A tryptophan in a surface loop, close to a groove lined by helices, marks the binding site on the target, a ClbS/DfsB family four-helix bundle protein from Erysipelotrichaceae. All structures and binding outcomes described here are computed predictions, and none comes from an assay.

Target sequence: MARPKTKLELLEQATTQFDKLEDMIKQMTPQQQEANFTYDITGKKEAHWARDKNLRDVLIHLYEWQQLLLHWLKRNLDDGEQTPFLPAPYKWSSYGDMNVMFWEKHQQTSLEEAKTLLRQSHKTVMDVIASLSEDILFTKAKYPWVGTSNIASYCISATCAHYTWAIKKLKLAMKG

Starting design, a 70-residue minibinder: MVERIIEFLEELLDEHPDDYDFELFHLILRFRAYKASGGSSADSEEELEEIMEDFKELMESMGIDVSGLL

This is the structural model for those sequences.
């Protein structure tokens, strides 16, 4: 799919990729859904290969990044603040530590709870995107706290692009 | 050089299939944050090395030769 260039395209692609992710999970048996991944990570350098042990870990990772988006939009658009996307003390140079903190936070979160969290978060993100104008979403450098990017890029990253990432990881896990 | 890399990544993001959108966007944000700091933090040289390593790894994964850019 091409990168979304309009609000309608963004909403459609986010829906399509979320539905695809859910359909993939539904094709897994309950045993497969609960099992730790067994794929070979030799030669894979990204930290998430070692961090994410099972489906629950993948789903809470998606959820937490969506919560970052929602919190960021609320503080800046609704509350009139001028805050960065990553919460203190994290910076883009050290955001891997934040991902580990998210992972640690959810080690007592059940798979069914993770599914519920993500589904509710997805709906909330979709409602927020739908509430914003094309100009707010797609105009580059609209606000200082967006930098030279646009809000739509952060929304794409938290939805359709992140779901595509999760789908690729789960496909590999199902082979292994 | 950082600004040129950002421009290159932005062009890739606009034209590339969505398989790498997440990774490309996050690299762009990391380079922008580095540039905005002016490279003046105590850890700036180590920070740039880490970003550059991840950039090269992503380009290798995408099959893109960036030796002429660097």

The binder lays its second helix across the site, with Leu29, Arg30 and Ala33 gathered around that tryptophan, target Trp92. Each mutant is compared with the parent, meaning the best design so far, and its replacements are kept only if it improves on that parent.

Variant F22W+F25Y shows a predicted loss in affinity. In the parent, binder Phe22 rests against target Ala161 and His162, and Phe25 against Ser153, Tyr154 and Ser157. The mutant cannot be placed reliably on the target. The larger ring or the added hydroxyl may crowd these helical surfaces, but the two effects cannot be separated.

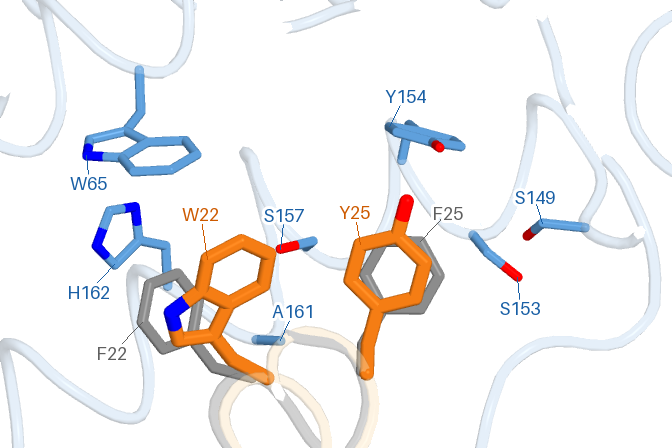
F22W+F25Y overlaid on the parent's pose near target Tyr154, Ser157, Ala161 and His162, with old side chains gray, new ones orange and target residues blue. Each close-up shows one of several predicted models, with close polar atoms joined by dashes; some don't hold up in repeat predictions, and the text doesn't count them.

D19W, as modeled, appears to impair binding severely. Binder Asp19, in the loop before the second helix, makes a backbone hydrogen bond to target Lys168, and the mutant has no dependable pose. Tryptophan could in principle keep a backbone bond, so its bulk or the loss of negative charge near the lysine is the likelier cause.

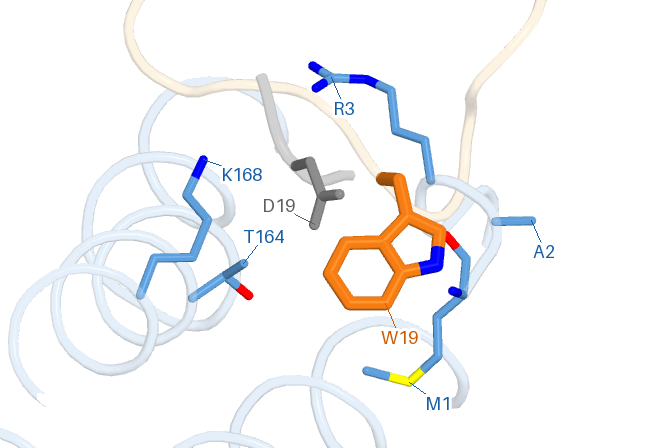
D19W overlaid on the parent's pose, with target Arg3, Thr164 and Lys168.

With L13N+F22L, affinity is expected to decrease. Binder Leu13, in the first helix, lies against target Arg3, and asparagine puts a polar group there, while leucine removes the aromatic ring from beside target Ala161 and His162. The binding mode becomes uncertain, and either replacement could be responsible.

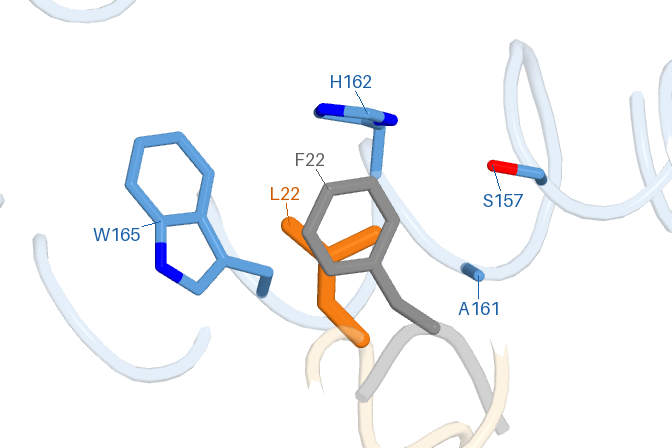
F22L, with target Ser157, Ala161, His162 and Trp165.

The binder bearing F25N is predicted to hold the target less well than the parent. Phenylalanine covers target Ser153, Tyr154 and Ser157, whereas the asparagine mutant finds no convincing placement. Despite the serines, this patch seems to suit a broad nonpolar ring better than a small amide.

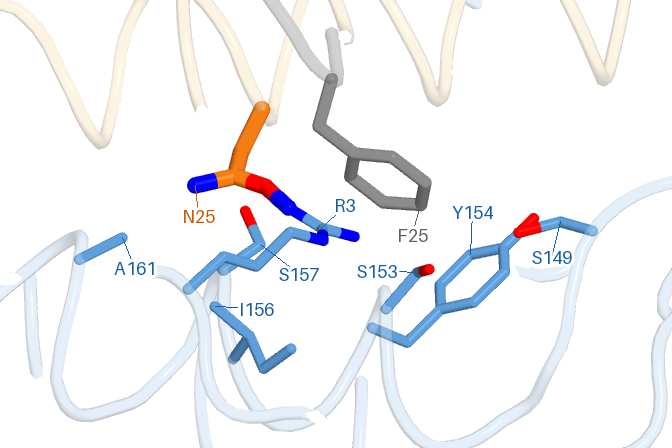
F25N, with target Ser153, Tyr154 and Ser157.

Variant E23K gives a large computed loss in affinity and no trustworthy pose. Binder Glu23, in the second helix, only grazes target Trp165 and Lys168. Charge acts at a distance, however, and a lysine here would plausibly repel Lys168.

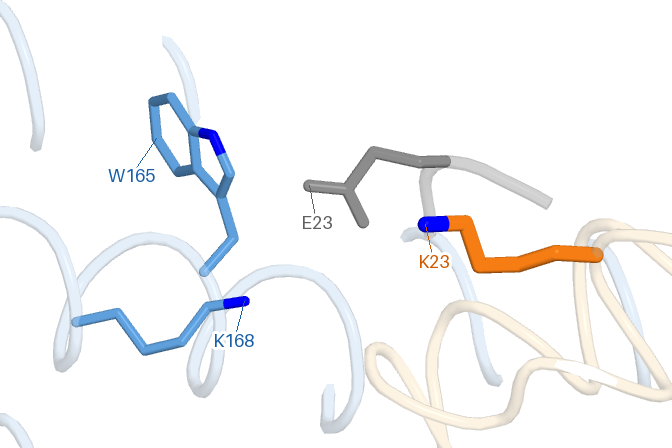
E23K overlaid on the parent's pose, with target Trp165 and Lys168.

In the model, E47G appears to weaken binding. Binder Glu47 reaches from the third helix to target Ser93, and with glycine the complex is poorly defined. Glycine removes that side-chain contact and may also loosen the helix.

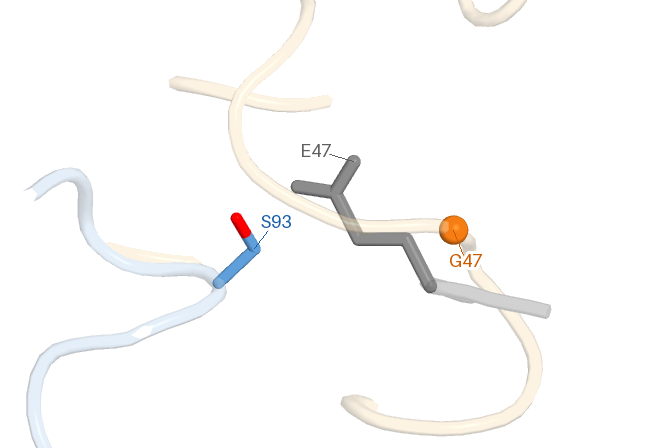
E47G, with target Ser93.

With R32K, affinity is predicted to increase. Binder Arg32, in the second helix, hydrogen-bonds to target Thr148 and leans against Thr148 and Ser149. Lysine keeps the hydrogen bond and the positive charge but gives up the other contacts. A slimmer side chain may suit this loop, although the contacts alone do not explain the gain. R32K is carried forward.

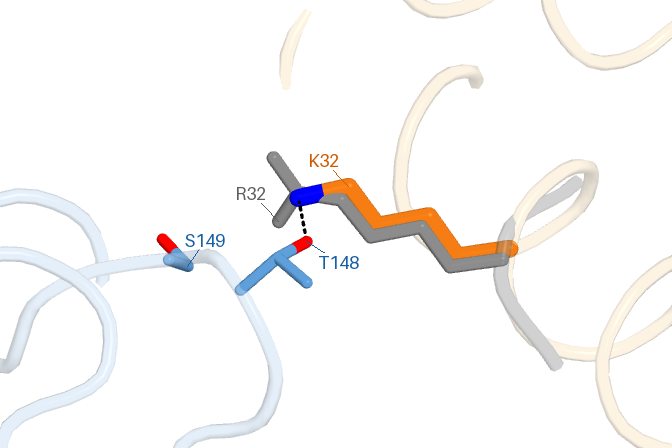
R32K, with target Thr148 and Ser149.

The binder bearing D21E is expected to bind less tightly than the new parent. Binder Asp21, early in the second helix, forms a salt bridge with target Arg3 and touches Ala161. Glutamate retains the salt bridge but loses Ala161, suggesting that the shorter acid better fits the spacing.

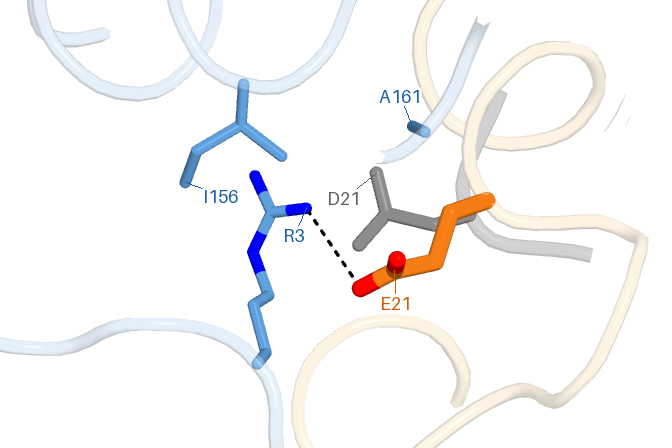
D21E, with target Arg3, Ile156 and Ala161.

Variant A33W brings a large predicted drop in affinity. Binder Ala33 sits directly against target Trp92, and the mutant cannot be positioned with confidence. There is probably no room for a second indole ring where a methyl group already makes contact.

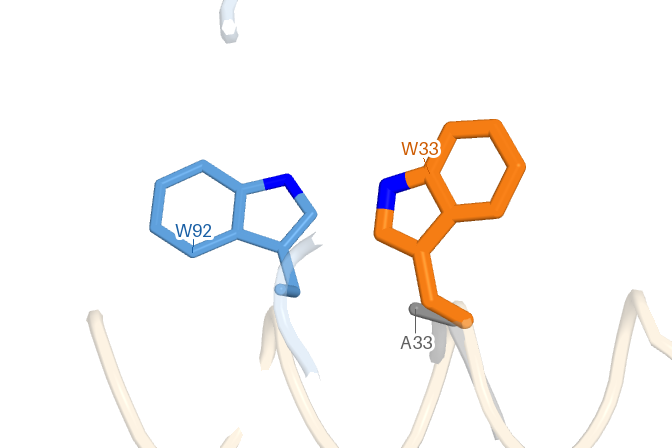
A33W overlaid on the parent's pose, with target Trp92.

A33K, as modeled, also appears to impair binding greatly. The contact between alanine and target Trp92 again gives way to an unresolved pose. Lysine can interact favorably with aromatic rings, but it shares with tryptophan a much greater size than alanine, which points to limited space.

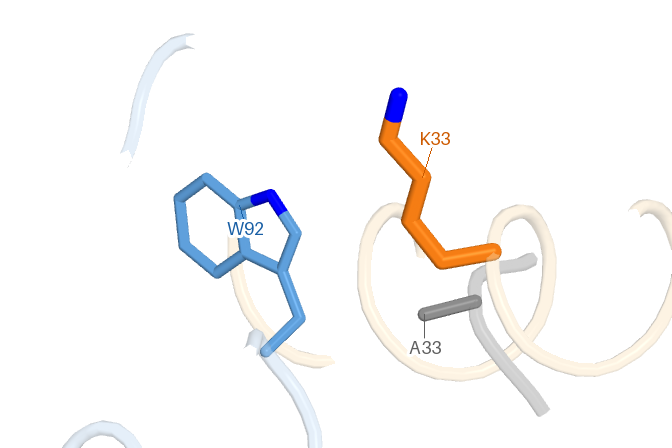
A33K, with target Trp92.

With H26A+K32R, predicted affinity falls sharply, and no reliable pose remains. Binder His26, midway along the second helix, contacts target Trp65 and Trp92 and hydrogen-bonds to Ser157, and alanine is too short to be likely to do the same. K32R restores the less favored arginine beside target Thr148, so the loss cannot be assigned to H26A alone.

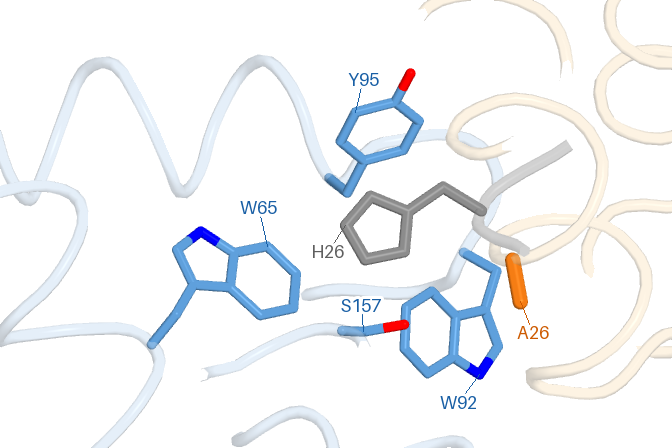
H26A, with target Trp65, Trp92, Tyr95 and Ser157.

The binder bearing D18S+L29V is predicted to bind far better than the parent. In the binder's loop, Asp18 hydrogen-bonds to the backbone of target Met1, whereas Ser18 has no lasting contact. In the second helix, Val29 keeps leucine's contact with target Trp92 but no longer reaches Tyr154. Elsewhere, binder Asp19 gains target Thr164, while binder Asp21 leaves Ala161 and His26 leaves Trp92. The interface appears to resettle, though this mutant cannot show which replacement drives the gain. Both are carried forward.

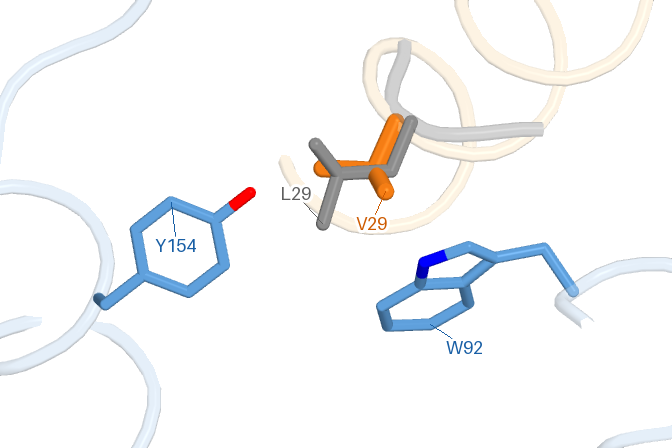
L29V, with target Trp92 and Tyr154.

Variant S18D+F22W shows a large computed loss in affinity, with no credible pose. It returns aspartate to the loop and enlarges binder Phe22, which in this parent nestles among target Ser157, Ala161, His162 and Trp165. Tryptophan may overfill that space, but it has only been tried alongside other replacements.

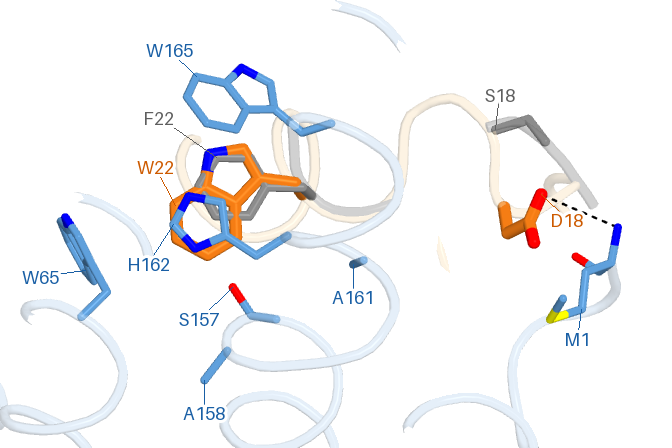
S18D+F22W, with target Met1, Ser157, Ala161, His162 and Trp165.

Modeled alone, S18D appears to impair binding severely. Aspartate regains the hydrogen bond to the backbone of target Met1, binder Asp21 returns to Ala161, and Glu47 gains a salt bridge with target Lys91. In exchange, binder Asp19 loses Thr164, Phe22 loses Trp165, and Glu23 loses its salt bridge with Lys168. Tethering the loop to the target's N-terminus may draw the binder away from the helix bearing those three residues. Because Val29 is present with and without S18D, the comparison shows that Ser18 matters, while the contribution of valine remains unknown.

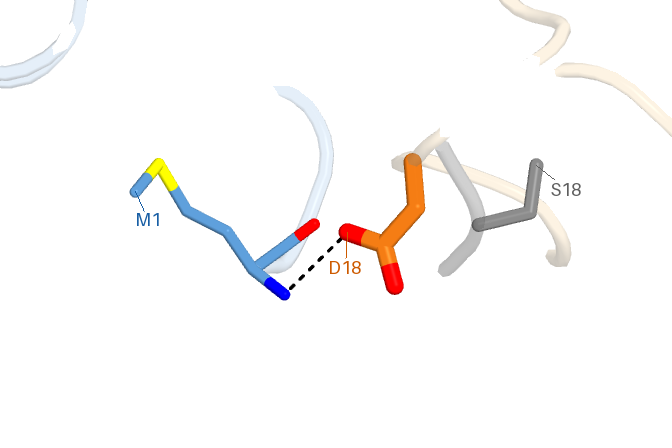
S18D, with target Met1.

With P17I, affinity is expected to decrease greatly. Binder Pro17, in the same loop, touches target Ala2. Isoleucine instead forms a backbone-to-backbone hydrogen bond with Met1 and contacts Arg3, Pro4 and Ala161. Binder Asp14 and Asp19 gain salt bridges with target Lys5 and Lys168, respectively, and Asp21 regains Ala161. However, Asp19 loses Thr164 and its backbone bond to Lys168, and Phe22 loses Ala161. As with S18D, closer engagement of the N-terminus seems to cost more valuable contacts, and proline's rigidity may help hold the loop in place.

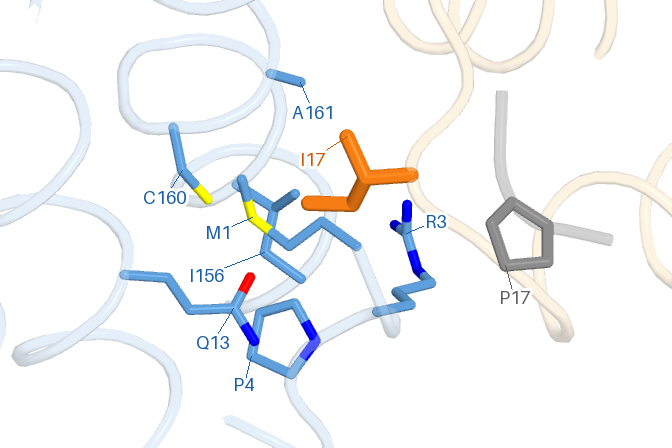
P17I, with the parent overlaid on the mutant's pose, near target Met1, Arg3, Pro4 and Ala161.

The binder bearing D21A+V29M is predicted to bind far more weakly than the parent, and its placement is uncertain. Alanine cannot form the salt bridge that binder Asp21 makes with target Arg3, and methionine puts a longer, more flexible chain against target Trp92. Either change could account for the loss.

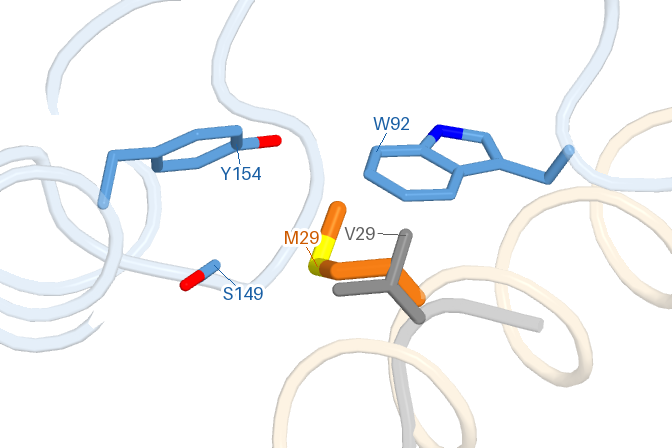
V29M, with target Trp92, Ser149 and Tyr154.

The best design overall carries D18S+L29V+R32K. It is predicted to bind far better than the starting design, and its interface is modeled with confidence.

Final sequence: MVERIIEFLEELLDEHPSDYDFELFHLIVRFKAYKASGGSSADSEEELEEIMEDFKELMESMGIDVSGLL

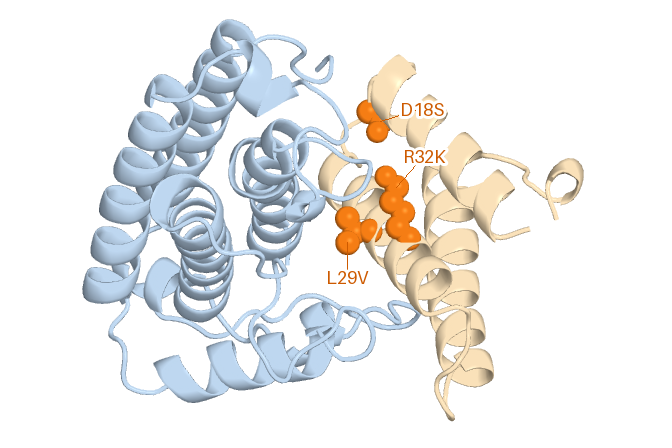
The final complex, with the target pale blue, the binder pale orange and the side chains that differ from the start as orange spheres.

The predictions favor a binder whose second helix carries the interface. Phe25 supplies a nonpolar ring over target Ser153, Tyr154 and Ser157, and Phe22 fills the space by Ala161, His162 and Trp165. Binder His26 meets target Trp65, and Val29, Arg30 and Ala33 surround Trp92. Position 33 should stay small, while the preferences at 22, 26 and 29 are less certain because those positions changed only in combination.

Around this core, the predictions favor acids facing the target's basic residues: Asp21 at Arg3, and Asp19 and Glu23 near Lys168. Lysine is preferred to arginine at binder position 32, beside target Thr148, and glutamate to glycine at 47, beside Ser93. The loop does best with Pro17 and Ser18. The features to avoid are bulk at positions 19 and 33, a small polar residue at 25, positive charge at 23, a longer acid at 21, and loop replacements that bond to target Met1 at the expense of the helix running from Ala161 to Lys168.